# Reading a nanobody–acylphosphatase interface one substitution at a time

The target is an acylphosphatase from Bacillaceae, a small enzyme that hydrolyses acyl phosphates. The site spans one helix and the neighbouring β-strands, with a few loop residues around the edges. The binder is a 123-residue nanobody (VHH).

Target sequence: MIAHIIATGKVQGVGFRFTVQQKAISFEITGWVKNLEDGSVEIEAEGTSEQLNIFIQSLKKELNPFVKIKDLHIEVKDVLKGYKKFRVLY

Starting nanobody: EVQLVESGGGLVQPGGSLRLSCAASGFYFIFYAMSWVRQAPGKGLEWIGRIDIWQDATYNPSLESLVTISRDNSKNTLYLQMNSLRAEDTATYYCARERFNSYLPGIDGLEYWGQGTTVTVSS

The two are predicted to dock like this:
């Protein structure tokens, strides 16, 4: 399963992408995270429904005080792209 | 296909309470923020509130003391608890799924609507 996620709020320039990568690794999620030009962060995460739910629930937790997620917009697709790692993209 | 079915409407006396349900199917409910909206007879749509995937609810400030939104992800069900109801709360109540990649707040950020359930507050 692929979850395509847009995080809005104070999410760029505050270490959020690296926090996302660390959480993804800990839950065995593959995919990528990158900044968008509108100030949001885009995530594509591949895993099981259970792994993705745990990963997504964790995004609110254990954030440094400068990260403020306003909204999390998610679309899921029952497909695989075969990602092997979780990468920070530019 | 996405389906949202509201239930629990009916006649209630002033000061009474009512819980509405919204049964969701055809999508992964746990990954979507959900909203409640109402429309009183002859009026426009009024956004009631939303609940996100972390079960944190945000309300229209004018209705915050009246309502509580919750969700049961194990049952794919959204709830609206209404208390201390008044005649002006008579309306059709809709649940709706929030649009992916929407930059529009409130009602304009919603897609896939239910058919609604009618609540009448009357003596």

All structures and binding changes here are computational predictions, not experimental observations. Numbering runs sequentially along each chain and follows no antibody scheme. Each variant is made from, and compared with, the best design so far, called the reference.

## p.Tyr32His

Predicted affinity is about the same with histidine at this CDR1 position. The binder's Tyr32 rests against target Val76, whereas His32 makes no lasting contact. That suggests the tyrosine's packing contributes little in this background. The starting design remains the reference.

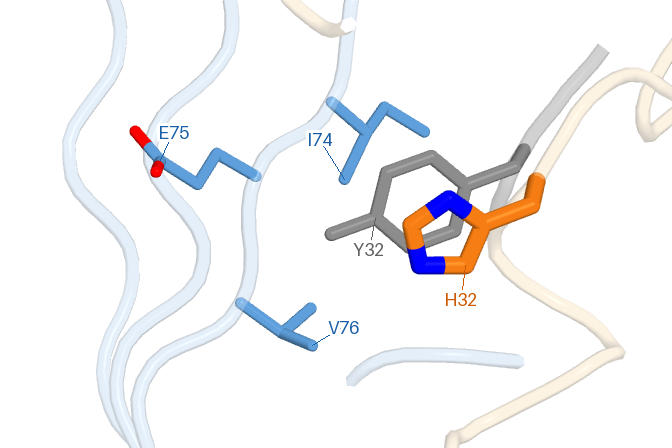
The p.Tyr32His substitution, with the old side chain in gray, the new one in orange and target Ile74, Glu75 and Val76 in blue. Each close-up shows one of several predicted models, with close polar atoms joined by dashes; a bond that most other predictions lack is treated as absent in the text.

## p.Trp54Ser

Serine in place of this CDR2 tryptophan lowers predicted affinity. Trp54 hydrogen-bonds to the backbone of target Ile56 and lies against Gln57, Leu59 and Lys60 in the helix, as well as Ile69 and Leu72. The serine variant cannot be placed reliably, so its contacts are unknown. Most likely, such a short side chain cannot span helix and strand as an indole ring does. Trp54 stays.

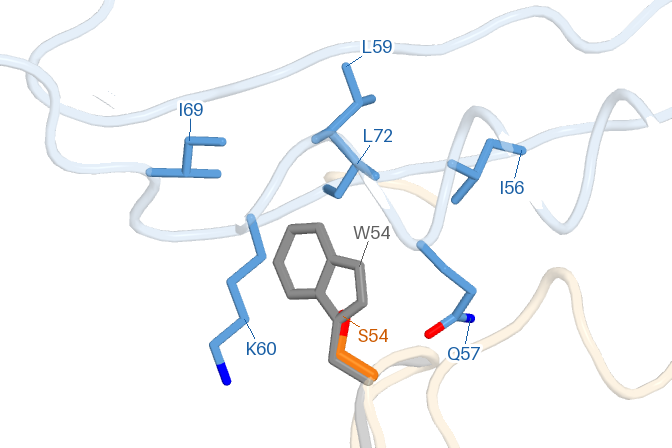
The p.Trp54Ser variant laid onto the reference pose, with target Ile56, Gln57, Leu59, Lys60, Ile69 and Leu72.

## p.Ser102Pro

With proline at this CDR3 position, predicted affinity is higher. Ser102 only grazes target His73, while the proline ring packs against it. The added packing is a plausible cause, and proline may also steady the loop. Elsewhere, binder Asp52 now sits near target Asp71, bringing like charges together. This variant becomes the reference.

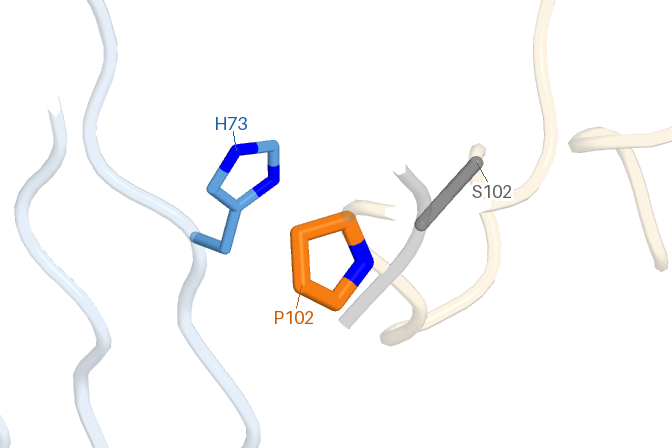
A close-up of p.Ser102Pro beside target His73.

## p.Phe100Lys

Predicted affinity is far lower when lysine replaces this CDR3 phenylalanine. Phe100 lies across the target's strands, touching His4, Ile6, His73, Ile74 and Glu75. With lysine, no dependable binding mode emerges. A flexible, charged chain probably makes a poor substitute for a flat ring here, since shielding a charge from water is costly. Phe100 is kept.

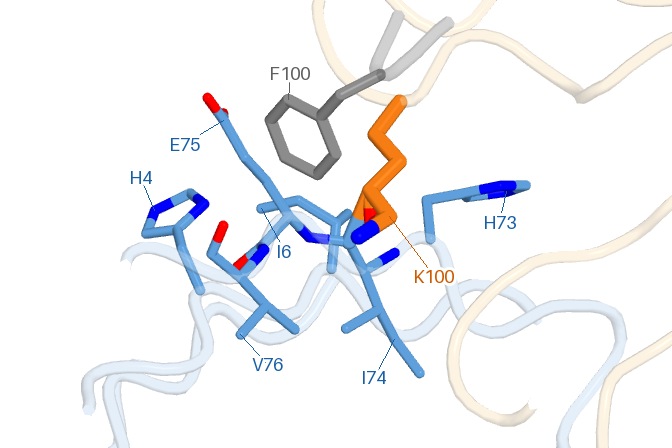
The p.Phe100Lys site with target His4, Ile6, His73, Ile74, Glu75 and Val76.

## p.Phe31Leu

This CDR1 substitution gives a much lower predicted affinity. In the reference, Phe31 nestles among target Ser49, Leu52, Asn53 and Ile56 on the helix and Met1 and Val76 on the strands. The leucine variant has no trustworthy pose. Leucine is hydrophobic too, so the ring's size and shape appear to matter. The reference is unchanged.

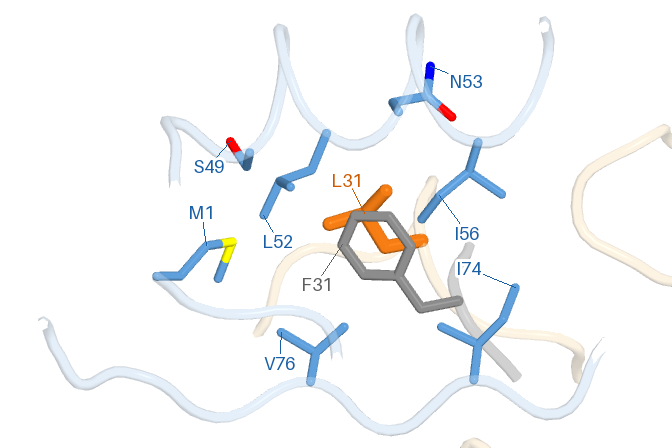
A view of p.Phe31Leu among target Met1, Ser49, Leu52, Asn53, Ile56 and Val76.

## p.Ile53Met

Methionine at this CDR2 position leaves predicted affinity lower. Both residues touch target Ile56 and Ile74 and hydrogen-bond through their backbone to Gln57, so the contacts do not explain the loss. One possibility is that the longer, more flexible methionine costs more to hold in place. It is not carried forward.

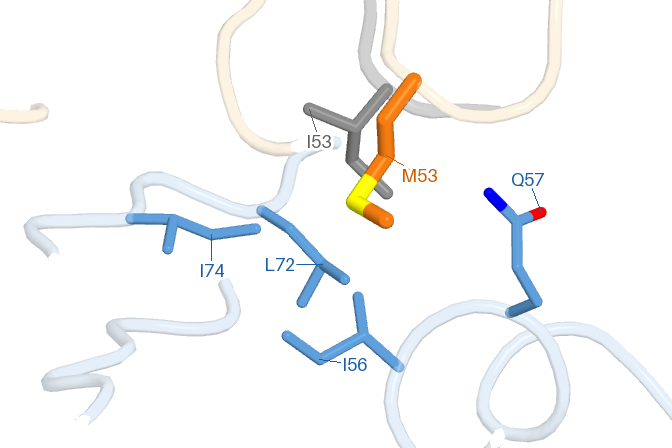
The p.Ile53Met site with target Ile56, Gln57, Leu72 and Ile74.

## p.Phe100Asp

With aspartate at binder position 100, predicted affinity is far lower. The ring that covers target His4, Ile6 and His73 through Glu75 is gone, and the complex can no longer be modelled with confidence. Repulsion from target Glu75 could contribute, but lysine also fares badly, which points to trouble with trading the ring for a charge of either sign. Phe100 remains.

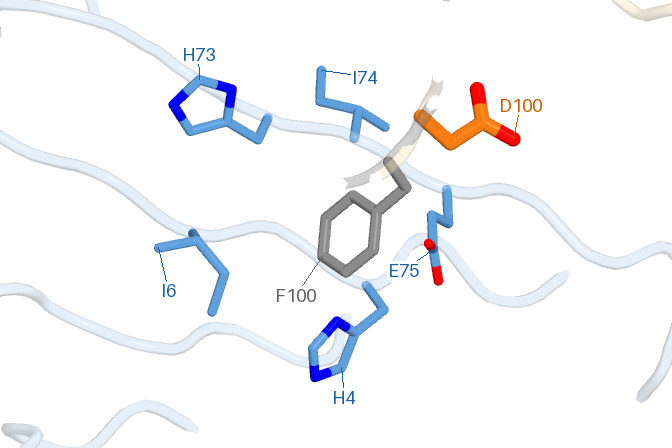
A close-up of p.Phe100Asp with target His4, Ile6, His73, Ile74 and Glu75.

## p.Asp52Asn

Changing this CDR2 aspartate to asparagine gives a higher predicted affinity. Asp52 holds a negative charge near target Asp71, whereas Asn52 is neutral, similar in shape and only brushes that residue. Relief of repulsion is the likeliest explanation, although binder Tyr32 also gains contact with target Glu75. The new reference carries both Asn52 and Pro102.

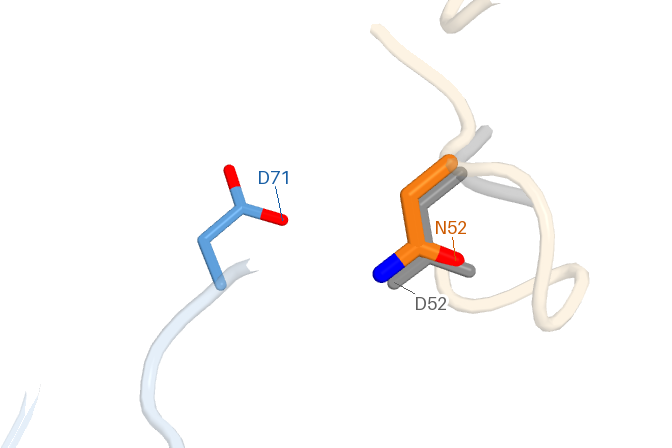
The p.Asp52Asn substitution next to target Asp71.

## p.Phe100Ile

Predicted affinity is lower with isoleucine at position 100 of CDR3. In the current reference, Phe100 touches target His4 through Ile6 and His73 through Glu75. Isoleucine keeps all of these except Ile5, and binder Asn52 gains a hydrogen bond to target Asp71. Having similar neighbours need not mean fitting equally well: a branched chain probably covers the strands less fully than a ring. The reference keeps Phe100.

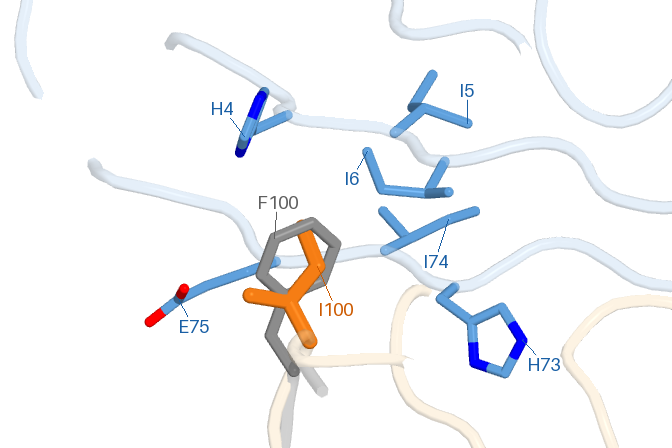
A view of p.Phe100Ile against target His4, Ile5, Ile6, His73, Ile74 and Glu75.

## p.Tyr103His

This CDR3 substitution leaves predicted affinity essentially unchanged. Tyrosine and histidine each form a hydrogen bond to Asp38 in a target loop, so either polar ring seems able to do the job. With no clear gain, Tyr103 stays.

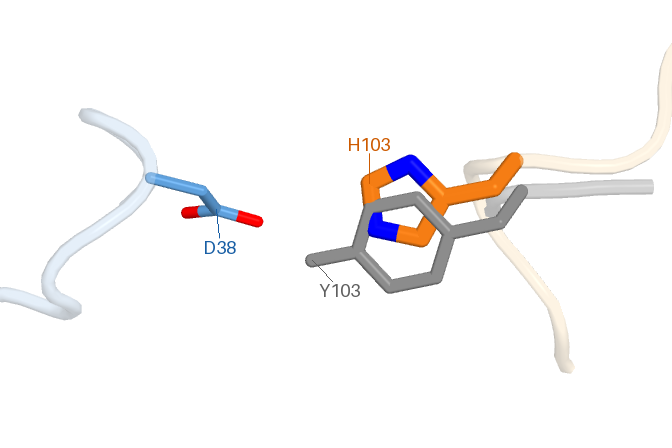
The p.Tyr103His substitution beside target Asp38.

## p.Phe100Asn

Asparagine in place of binder Phe100 lowers predicted affinity. Asn100 still lies against target His73, Ile74 and Glu75, and it hydrogen-bonds to both the backbone and side chain of His4. However, the ring's packing against His4, Ile5 and Ile6 is lost. The new bonds apparently do not make up for that, perhaps because they largely replace bonds to water. The substitution is dropped.

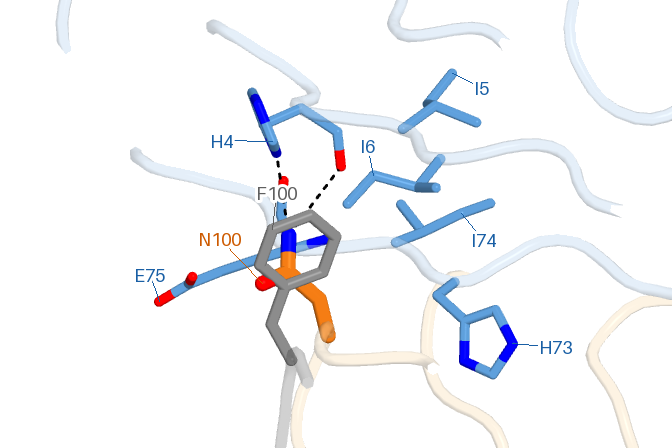
The p.Phe100Asn site with target His4, Ile5, Ile6, His73, Ile74 and Glu75.

## p.Ile30Leu

Predicted affinity holds roughly level when this CDR1 isoleucine becomes leucine. Both isomers lean on Asn53 of the target helix, suggesting that this contact is insensitive to where the side chain branches. The reference retains Ile30.

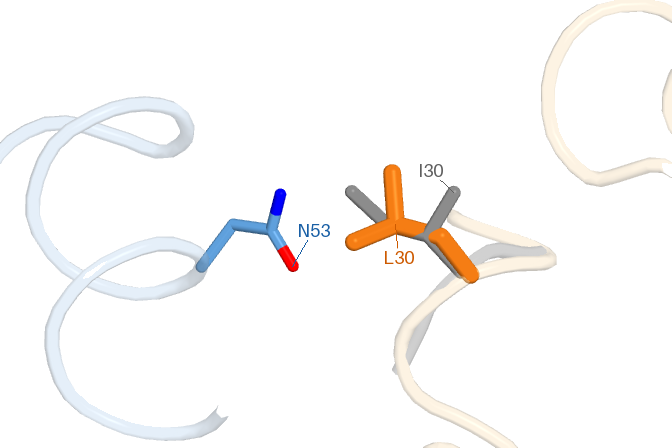
A close-up of p.Ile30Leu with target Asn53.

## p.Phe31Leu in the Asn52 background

Made in the reference that now includes Asn52, p.Phe31Leu again gives a far lower predicted affinity. Phe31 still bridges the target helix and the strand residues Met1 and Val76, and the leucine variant's placement is again uncertain. The gain in CDR2 evidently does not make this CDR1 ring dispensable, and Phe31 stays.

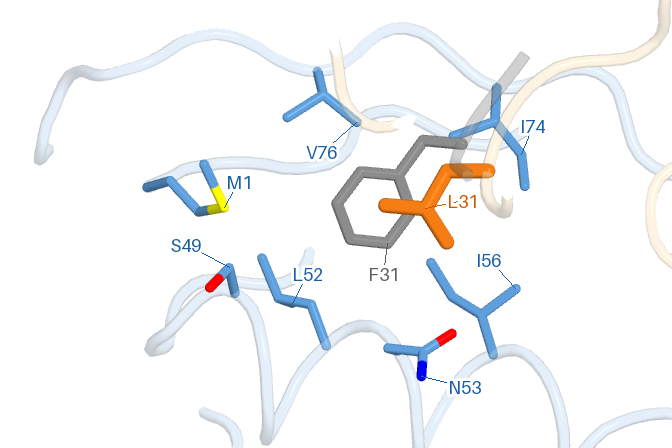
The p.Phe31Leu site with target Met1, Ser49, Leu52, Asn53, Ile56 and Val76.

## p.Pro102Tyr

Tyrosine at position 102 of CDR3 makes little difference to predicted affinity. Pro102 contacts target His73. Tyr102 keeps that contact, reaches Ile6 and Thr8, and hydrogen-bonds to Asp38, while binder Asn52 gains a hydrogen bond to target Asp71.

The extra contacts bring no clear benefit, possibly because losing proline's rigidity offsets them. What both residues share, and serine largely lacks, is packing against target His73. Pro102 is retained.

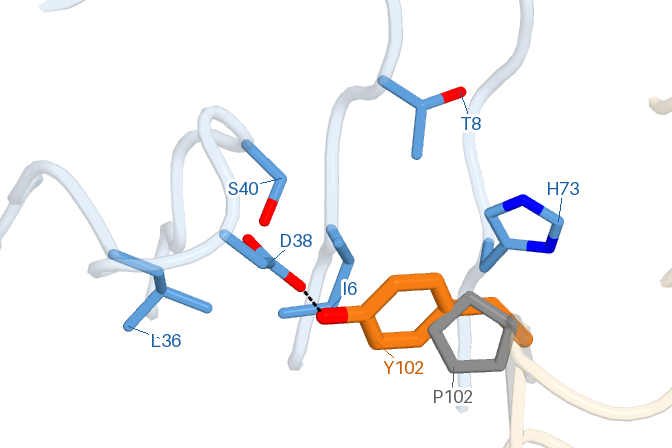
A view of p.Pro102Tyr with target Ile6, Thr8, Leu36, Asp38, Ser40 and His73.

## p.Phe31Val

Predicted affinity is much lower with valine at binder position 31. Phenylalanine reaches from target Leu52 and Ile56 across to Met1 and Val76, while the valine variant yields no reliable arrangement to inspect. Valine is shorter even than leucine and presumably leaves this space underfilled. The reference stands.

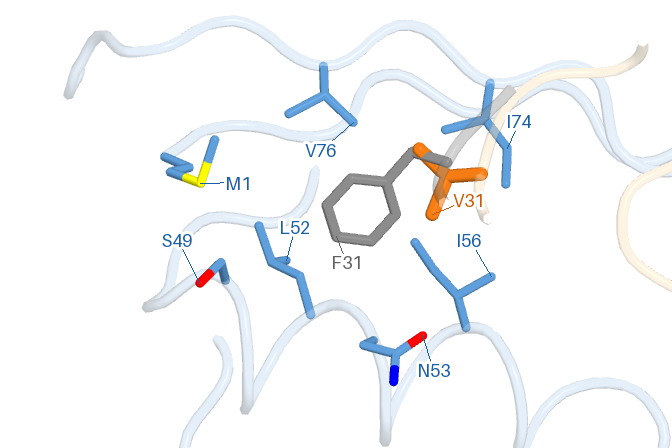
The p.Phe31Val substitution among target Met1, Ser49, Leu52, Asn53, Ile56 and Val76.

## p.Ile53Val

With valine at position 53 of CDR2, predicted affinity is higher. Val53 keeps the backbone hydrogen bond to target Gln57 and the packing against Ile74, but gives up isoleucine's contact with Ile56. Elsewhere, binder Tyr28 gains contact with target Asp78.

The local contacts alone do not explain the gain. Since valine ranks above isoleucine and methionine below it, a compact side chain may let the surrounding loops settle better. Val53 is carried into the reference.

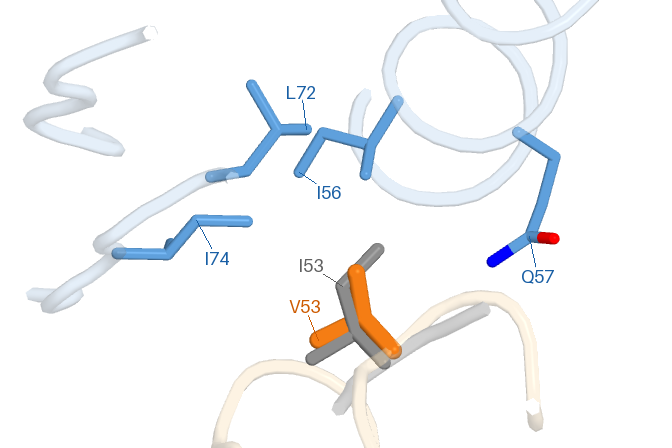
A close-up of p.Ile53Val with target Ile56, Gln57, Leu72 and Ile74.

## p.Phe31Thr

Threonine in place of binder Phe31 makes predicted affinity far lower. The ring's contacts with the target helix, Met1 and Val76 give way to a pose too uncertain to interpret. Threonine brings a hydroxyl to largely nonpolar surroundings, but leucine and valine also fare badly, so loss of the ring is the simpler explanation. Phe31 is kept.

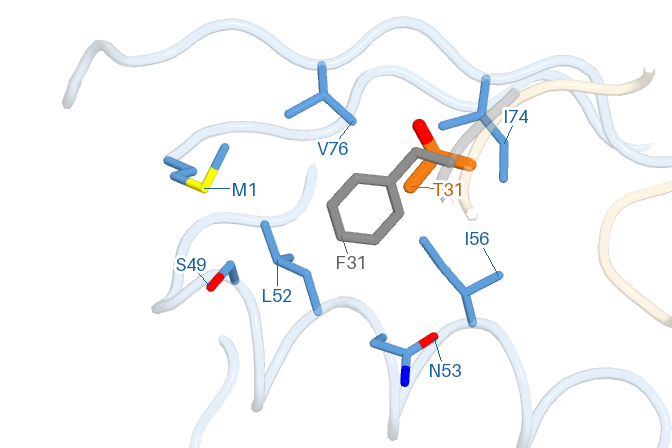
The p.Phe31Thr site with target Met1, Ser49, Leu52, Asn53, Ile56 and Val76.

## The resulting design

The best design of the series combines p.Asp52Asn, p.Ile53Val and p.Ser102Pro. Its predicted affinity is far higher than that of the starting nanobody, and its interface is modelled with moderate confidence.

Final nanobody: EVQLVESGGGLVQPGGSLRLSCAASGFYFIFYAMSWVRQAPGKGLEWIGRINVWQDATYNPSLESLVTISRDNSKNTLYLQMNSLRAEDTATYYCARERFNPYLPGIDGLEYWGQGTTVTVSS

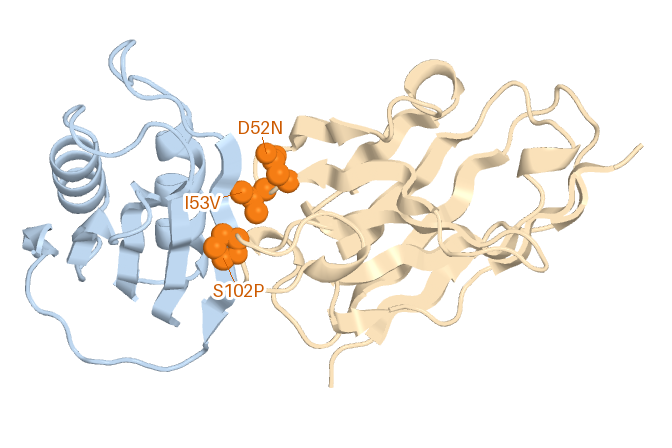
The whole final complex, with the target in pale blue, the binder in pale orange and the side chains that differ from the start as orange spheres.

## What this target wants from a binder

The predictions favor aromatic anchors in all three CDRs: Phe31 between the target's helix and strands, Trp54 farther along the helix, and Phe100 across the strands. Every replacement tried at these positions lowers predicted affinity. The largest losses come from smaller side chains at position 31 and from either charge at position 100.

Around those anchors, the predictions favor a compact hydrophobic valine at binder position 53, a neutral asparagine at 52 near target Asp71, and a residue at 102 that packs against target His73, with proline and tyrosine about equal. Binder positions 30, 32 and 103 each tolerate the one alternative tried.

The final model also has salt bridges from binder Arg50 to target Asp71 and from binder Asp56 to target Lys60, plus a hydrogen bond from binder Tyr28 to target Asp78. Binder Glu98 sits near the like-charged target Asp71. No variant changes these binder residues, so their importance remains open.

For higher predicted affinity, avoid shrinking the aromatic anchors, lengthening the side chain at position 53 or placing a negative charge at position 52. Do not count on extra hydrogen bonds to repay lost ring packing.